Changing a minibinder against the let-653 Apple domain

The target is the Apple domain of Caenorhabditis elegans protein let-653.

Target sequence: CSGEYAFTYLSDRYMDQKSVIKWTTKANLEECLSDCLDEKSFECRSISFNRTDGGCHMSKDSQISRPEAIRLNNNPNYRIDYYENNC

Starting binder sequence: GLHVINFPILNGGKPETMGIVIPASTSKKTKKRVERVVKKIKKKIEKYKKKNKDKKKKSKKINEYKIEISKKIRKIFNQ

The predicted pose of the binder on its target:
Amino acid sequence: CSGEYAFTYLSDRYMDQKSVIKWTTKANLEECLSDCLDEKSFECRSISFNRTDGGCHMSKDSQISRPEAIRLNNNPNYRIDYYENNC
Amino acid sequence: GLHVINFPILNGGKPETMGIVIPASTSKKTKKRVERVVKKIKKKIEKYKKKNKDKKKKSKKINEYKIEISKKIRKIFNQ
Repeated sequence: CSGEYAFTYLSDRYMDQKSVIKWTTKANLEECLSDCLDEKSFECRSISFNRTDGGCHMSKDSQISRPEAIRLNNNPNYRIDYYENNC
Repeated sequence: GLHVINFPILNGGKPETMGIVIPASTSKKTKKRVERVVKKIKKKIEKYKKKNKDKKKKSKKINEYKIEISKKIRKIFNQ
């Protein structure tokens, strides 16, 4: 992408912990997406963002590369969604 | 700012939402292209769901549509 970006998101989904390379805390979704776009140590293909605590979990995988690693969140007290990088 | 294009789906009787997130500054042309892809695939999903009763085949097909959206959006943004 040059100047514009897009993420596809799936509500109540998250990337399995074994596929998460980097965990950080961000104030909001936009900052988590920006971290993924700016990541230099690995190719960030997806994030899982926890709206409750700001958890920003970055992975080199997505539903295209590792569909089996994407988990359904069944806990109503846990507010996490999955976003995959389309750049 | 972010612009979010949502669409809800029923998958096995349980509601879920998917969508596309783009910057609010995204050009009007690109935004319209994204909206057209989402609308087209949303219609395909609803048509498929009305015609098919097999929950296992339906769930697999819906997952394929989720991947198709991402692939089509990638083509828009990587050209």

All structures and changes in binding described here are computed predictions, not measurements.

The first candidate changes binder Asn6 to Ser, Gly19 to Leu and Phe77 to Trp. Asn6 hydrogen-bonds to target Tyr9, Gly19 pairs with that tyrosine's backbone, and Phe77 rests against target Cys1, Glu4, Tyr5 and Ala6. The bottom line on these changes is far poorer predicted binding. The binder cannot be placed reliably, so there are no new contacts to interpret. Leucine may crowd the paired strands, or tryptophan may be too large. The start remains the working design.

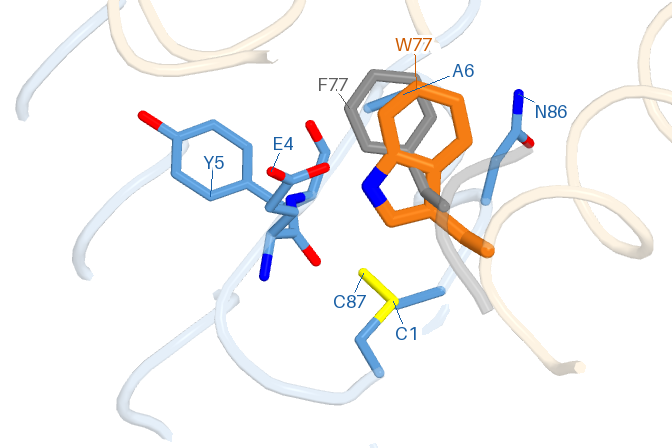
Binder Phe77 to Trp near target Cys1, Glu4, Tyr5 and Ala6, with the old side chain gray, the new one orange and target residues blue. Here and below, any dashes link polar atoms that lie close in one sampled model; the text follows the consensus of the predictions, so the two can differ.

Next come binder Asn11 to Trp, Phe77 to Val and Asn78 to Tyr. Asn11 has no stable partner, Phe77 covers the target's N-terminal segment, and Asn78 meets target Asn86 and Cys87. Compared with the working design, this candidate shows a large loss of predicted affinity. Trp11 stays unengaged and Tyr78 adds contacts, but Val77 loses target Cys1 and Ala6. A short, branched side chain, which also suits helices poorly, may underfill this patch.

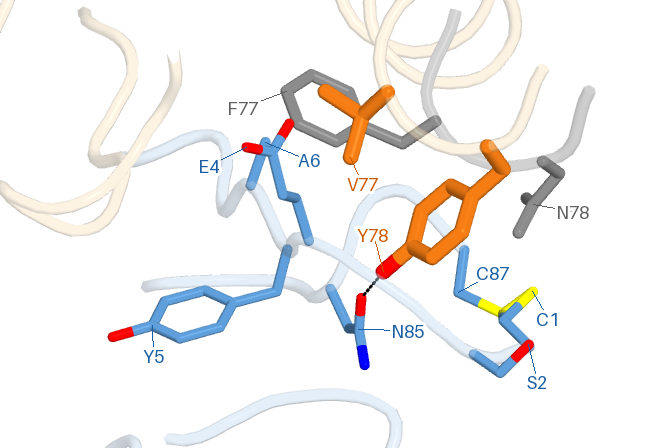
Binder Asn78 to Tyr and Phe77 to Val beside target Cys1, Glu4, Tyr5 and Cys87.

The third candidate changes binder Glu16 to Tyr, Thr17 to Gln and Asn78 to Ile. Glu16 forms a salt bridge with target Arg13, Thr17 touches target Tyr9 and Ser11, and Asn78 bonds to the backbone of target Asn86. Think of this set as a downgrade to predicted binding. Tyr16 and Gln17 bond to target Ser11 and Ile78 touches target Cys87, but the salt bridge, the Tyr9 packing and the Asn86 bond disappear. Any of those losses could contribute.

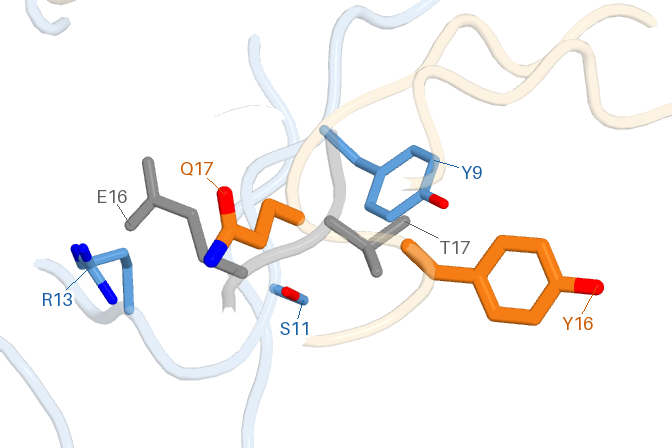
Binder Thr17 to Gln and Glu16 to Tyr with target Tyr9, Ser11 and Arg13.

Now take binder Thr26 to Ala and Asn63 to Asp. Thr26, in a loop, grazes target Glu4, while Asn63, in the second helix, has no lasting contact. Predicted affinity after these changes is about the same. The replacements are just as peripheral, which probably explains the tolerance, and neither is kept.

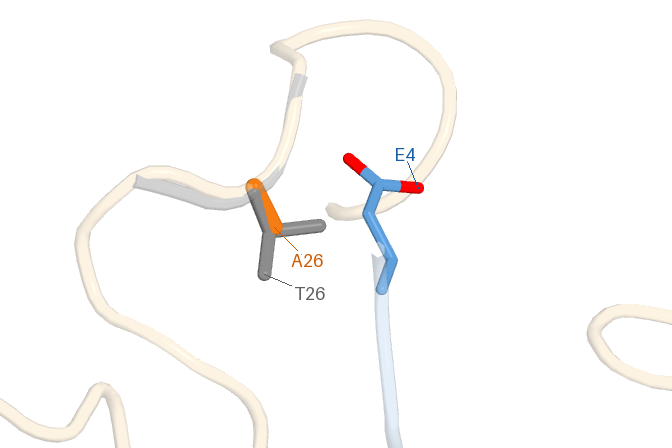
Binder Thr26 to Ala next to target Glu4.

The fifth candidate changes binder Thr17 to Glu and Ile20 to Val in the second strand, plus Phe77 to Met. The old side chains lie against target Tyr9, Thr8 and the N-terminal segment, respectively. Introduce these and you get an improvement in predicted binding. Glu17 adds a hydrogen bond to target Tyr9, Val20 makes only light contact, and Met77 retains phenylalanine's partners. A carboxylate suits a tyrosine hydroxyl, and flexible methionine may fit more easily, though the credit cannot be divided. All three enter the working design.

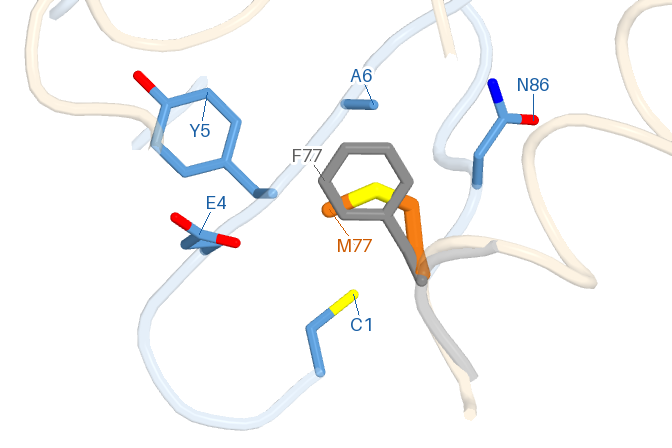
Binder Phe77 to Met among target Cys1, Glu4, Tyr5 and Ala6.

Consider binder Arg33 to Lys with Ser70 to Thr. Arg33 has no regular target partner, whereas Ser70 hydrogen-bonds to target Thr8, Gln63 and Glu84. The bottom line here is poorer predicted binding. Lys33 remains out of contact, and Thr70 keeps the bonds to Thr8 and Glu84 but not Gln63. The extra methyl group may be awkward in this polar site.

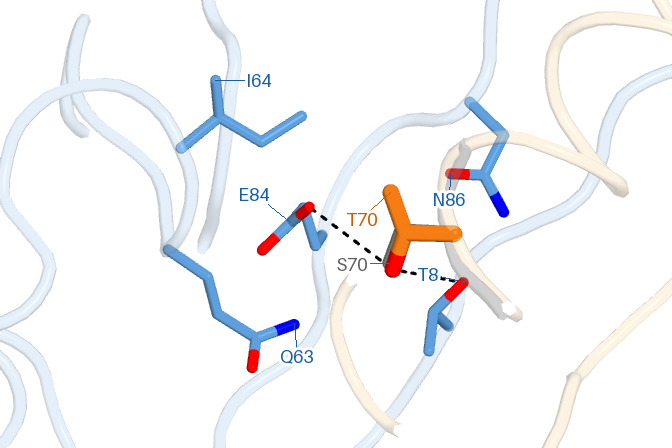
Binder Ser70 to Thr with target Thr8, Gln63 and Glu84.

The seventh candidate changes binder Val21 to Met, Thr26 to Asn and Arg74 to Asp. Val21 pairs with the backbone of target Phe7 and touches target Tyr9 and Tyr83. Thr26 skims target Glu4, and Arg74 meets target Asn85 and Asn86 near the like-charged Arg45. Relative to the working design, predicted affinity falls sharply. Asn26 gains contacts and Asp74 forms a salt bridge with target Arg45. However, Met21 reaches target Leu29, while binder Leu2 loses target Leu29 and Leu33, suggesting that the longer side chain displaces useful hydrophobic packing.

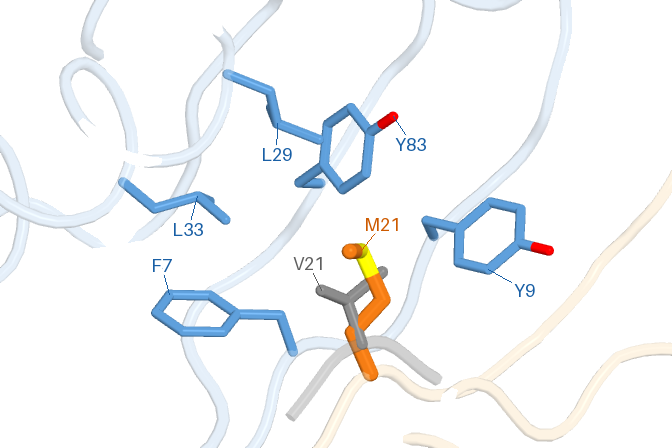
Binder Val21 to Met among target Phe7, Tyr9, Leu29 and Tyr83.

Next are binder Val20 to Glu and Arg74 to Leu. Val20 brushes the target strand from Ala6 to Tyr9, and Arg74 lies on target Asn86. Think of this pair as roughly neutral for predicted binding. Glu20 bonds to target Thr8 and Asn86, and Leu74 touches target Asn86 and Cys87, but binder Glu17 loses its bond to target Tyr9. Gains and losses may cancel, and the pair is set aside.

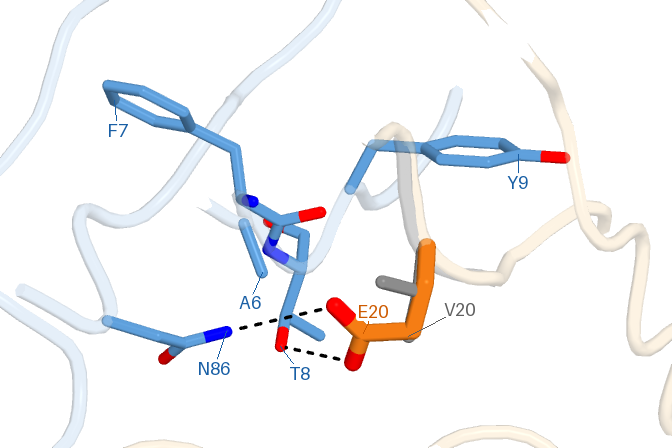
Binder Val20 to Glu near target Thr8 and Asn86.

The ninth candidate changes binder Lys66 to Arg and Ile67 to Gln. Both old residues contact target Gln63, and Lys66 also lies against target Leu10, close to Arg13. Modelled affinity after these changes is reduced. Gln67 bonds to the backbone of target Gln63, while Arg66 touches target Leu10 and Gln63. A bulkier positive group near target Arg13 may be unwelcome.

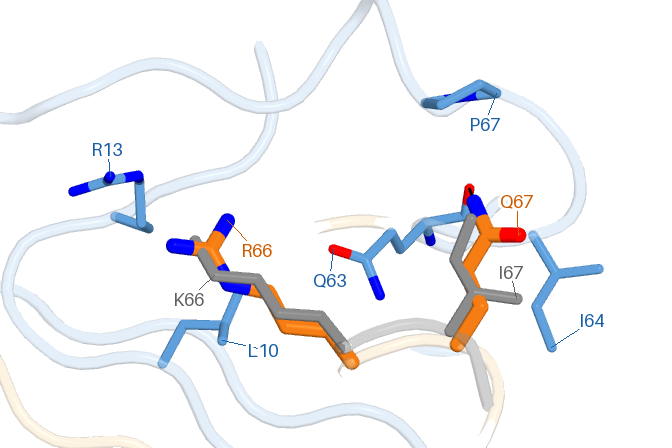
Binder Lys66 to Arg and Ile67 to Gln beside target Leu10, Arg13 and Gln63.

Now combine binder Gly12 to Asp, Ile67 to Gln and Ser70 to Gln. Gly12 sits in a loop without a stable partner, Ile67 touches target Gln63, and Ser70 bonds to target Thr8, Gln63 and Glu84. Make these changes and you get a steep decline in predicted binding. Binder Asp12 finds no partner and Gln67 hardly reaches the target. Gln70 presses against target Ile64 and, of serine's bonds, keeps only the one to Glu84, so it is plausibly too long.

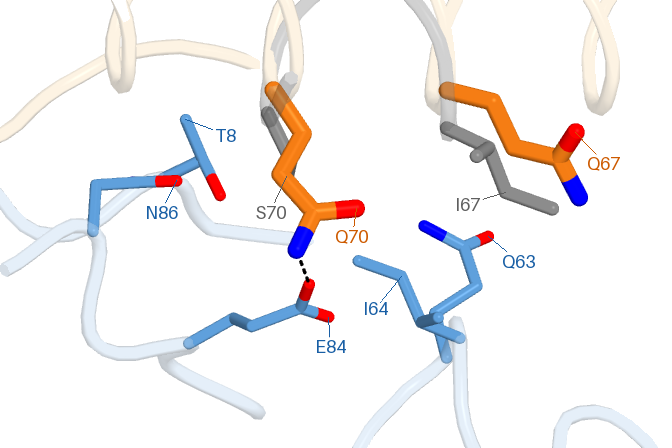
Binder Ser70 to Gln and Ile67 to Gln with target Thr8, Gln63, Ile64 and Glu84.

The eleventh candidate changes binder Ile22 to Met, Ser59 to Thr and Ile69 to Leu. Ile22 rests on target Ala6, Ser59 has no consistent contact, and Ile69 just reaches target Thr8. The bottom line on this set is improved predicted binding. Met22 stays on Ala6, Thr59 remains free, and Leu69 settles against Thr8. Leucine's closer fit and greater preference for helices may help, although its effect is not isolated. All three join the working design.

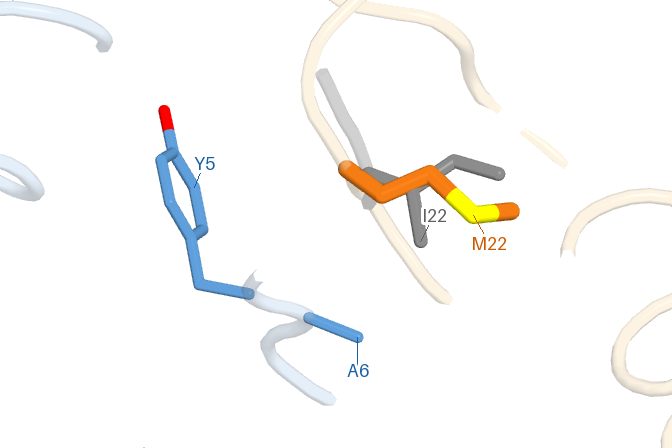
Binder Ile22 to Met beside target Tyr5 and Ala6.

Next come binder Asn11 to Trp, Glu16 to Asn and Thr30 to Tyr. Asn11 grazes target Arg13, Glu16 forms the salt bridge with it, and Thr30 bonds to target Glu4. Compared with the working design, this candidate shows a loss of predicted affinity. Trp11 holds no contact, Asn16 offers Arg13 only a hydrogen bond, and Tyr30 leans on Glu4, which also loses its bonds to binder Ser27. Weaker polar pairing is a likely cause.

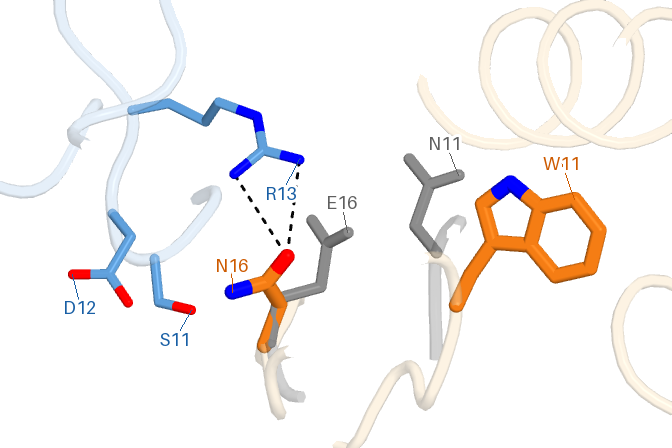
Binder Glu16 to Asn and Asn11 to Trp near target Ser11, Asp12 and Arg13.

The thirteenth candidate changes binder Lys14 to Asn, Pro23 to Met and Ile73 to Arg. The old residues contact target Asn73, Tyr5 and Asn86, respectively. Think of this set as a major downgrade to predicted binding. Asn14 lets go of the target, Met23 pairs with the backbone of target Tyr5, and Arg73 bonds to that of target Ala6. Elsewhere, binder Glu17 loses its bond to target Tyr9. Burying a charge or giving up proline's rigidity could outweigh the new bonds.

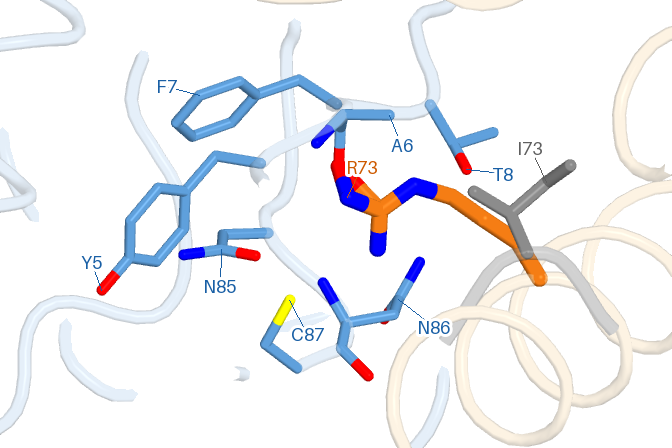
Binder Ile73 to Arg among target Ala6, Thr8 and Asn86.

Consider binder Met22 to Phe with Ile67 to Gln. Met22 touches target Ala6, and Ile67 touches target Gln63. Computed affinity after these changes is essentially unchanged. Phe22 keeps Ala6, while Gln67 bonds to the Gln63 backbone and reaches target Ile64. Neither is kept, but the result hints that the earlier losses involving Gln67 owed more to its companion changes.

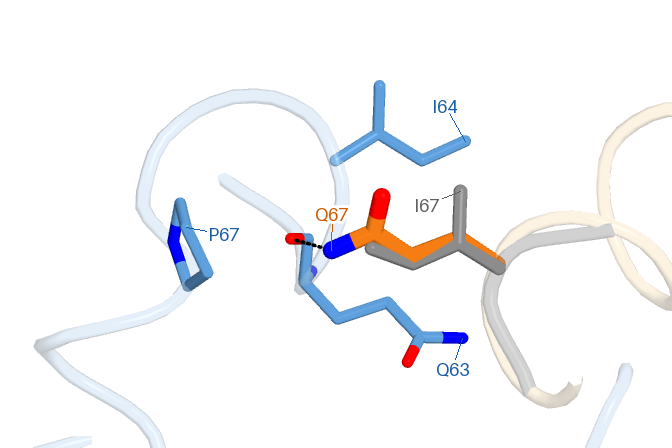
Binder Ile67 to Gln with target Gln63, Ile64 and Pro67.

The fifteenth candidate changes binder Ile9 to Phe and Lys66 to His. Ile9 has no settled contact, and Lys66 lies on target Leu10 near Arg13. Introduce this pair and you get stronger predicted binding. Phe9 only brushes target Leu10. His66 nestles against target Thr8, Tyr9, Leu10 and Tyr82, bonding to the backbone of the first two and to target Gln63. A compact, largely neutral ring probably fills this site while easing repulsion from Arg13, though Phe9 may contribute. Both are carried forward.

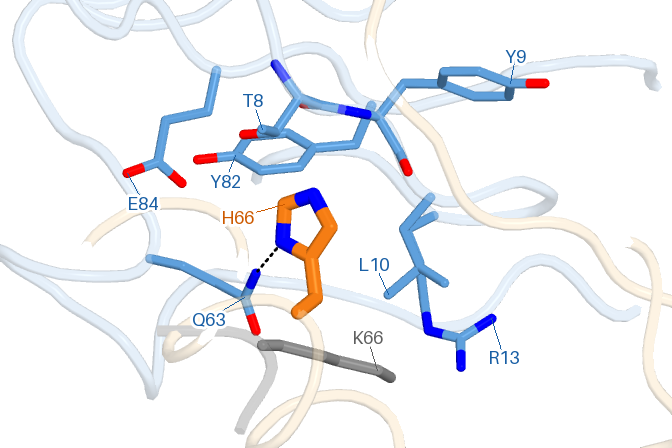
Binder Lys66 to His among target Thr8, Tyr9, Leu10, Arg13 and Tyr82.

Now take binder Asn6 to Ser, Met22 to Leu and Thr26 to Ala. Asn6 bonds to target Tyr9, Met22 rests on target Ala6, and Thr26 skims target Glu4. The bottom line is that predicted binding is about the same, and the working design stands. Each replacement preserves its predecessor's contacts. Tolerance of Ser6 suggests that Leu19 or Trp77 was the first candidate's difficulty.

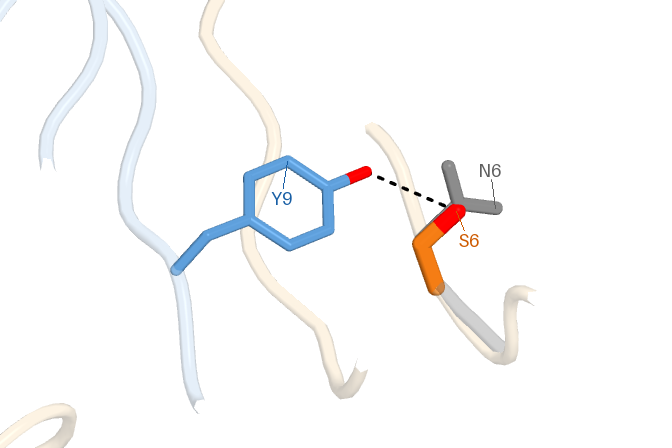
Binder Asn6 to Ser next to target Tyr9.

The seventeenth candidate changes binder Thr30 to His and Arg74 to Asn. Thr30 bonds to target Glu4, and Arg74, still near target Arg45, now forms a salt bridge with target Glu84. Against the working design, this candidate shows little change in predicted affinity. His30 keeps the Glu4 bond, and binder Asn74 bonds to the backbone of target Asn86. Removing an attraction and a repulsion together may balance out. Neither change is adopted.

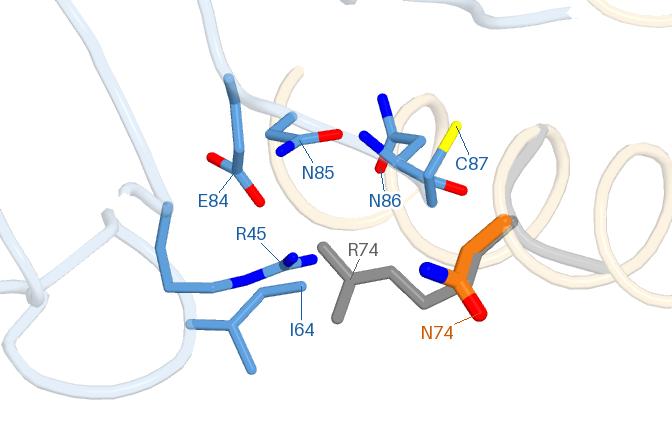
Binder Arg74 to Asn near target Arg45, Glu84 and Asn86.

Next are binder Gly1 to His, Ser70 to Asn and Asn78 to Tyr. The Gly1 backbone bonds to target Glu30, Ser70 bonds to target Thr8, and Asn78 lightly touches the target's chain ends. Make these changes and you get a decline in predicted binding. His1 and Asn70 keep those bonds and Tyr78 lies against target Cys1 and Cys87, but binder His66 loses its hold on target Thr8. The larger Asn70 may disturb this histidine, one helical turn away.

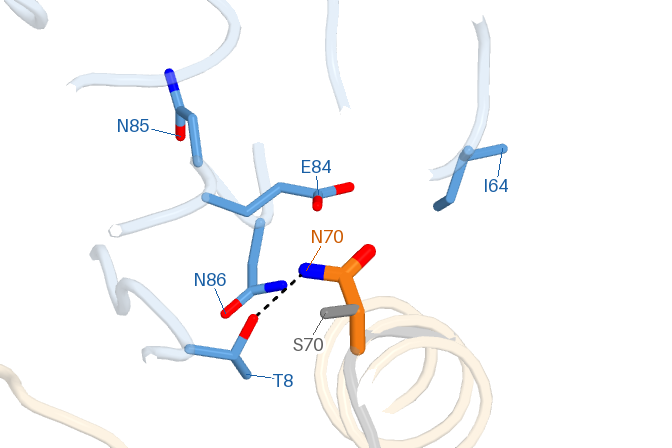
Binder Ser70 to Asn with target Thr8, Ile64 and Glu84.

The best design overall is therefore the fifteenth candidate, predicted to bind far better than the start, with a confidently modelled interface. It carries Ile9 to Phe, Thr17 to Glu, Ile20 to Val, Ile22 to Met, Ser59 to Thr, Lys66 to His, Ile69 to Leu and Phe77 to Met.

Final binder sequence: GLHVINFPFLNGGKPEEMGVVMPASTSKKTKKRVERVVKKIKKKIEKYKKKNKDKKKKTKKINEYHIELSKKIRKIMNQ

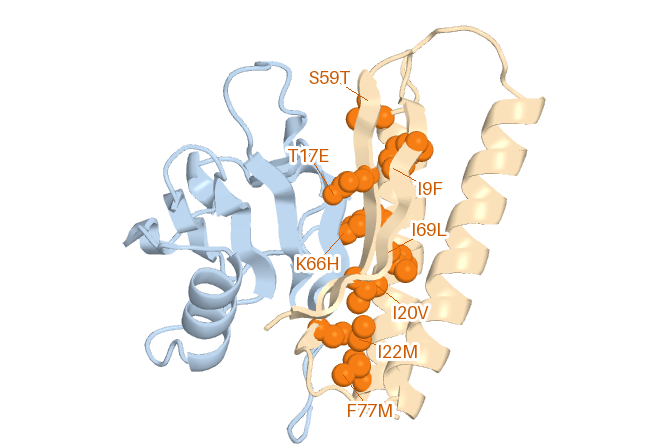
The whole final complex, with the target pale blue, the binder pale orange and side chains that differ from the start as orange spheres.

The predictions favor a binder whose second strand pairs, through the backbone of positions 17, 19 and 21, with target Ser11, Tyr9 and Phe7. Along it, the favored arrangement has glutamate at 16 for target Arg13, a hydrogen-bond acceptor at 17 for target Tyr9, glycine at 19, and a compact valine at 21 that leaves room for binder Leu2 on the target helix. Position 22 accepts several hydrophobic side chains over target Ala6.

On the binder's second helix, the predictions favor histidine at 66 over a long positive side chain, leucine at 69 and isoleucine at 73 against target Thr8, a small serine at 70, and methionine at 77 over the target's N-terminal segment. Binder positions 26, 67 and 74 appear more forgiving.

Candidates fare worse in the predictions when they enlarge binder residue 19, 21 or 70, remove the charge at 16, put arginine at 73, or place valine or tryptophan at 77. Because changes come in groups, each preference is an inference, and added contacts alone are no assurance of better predicted binding.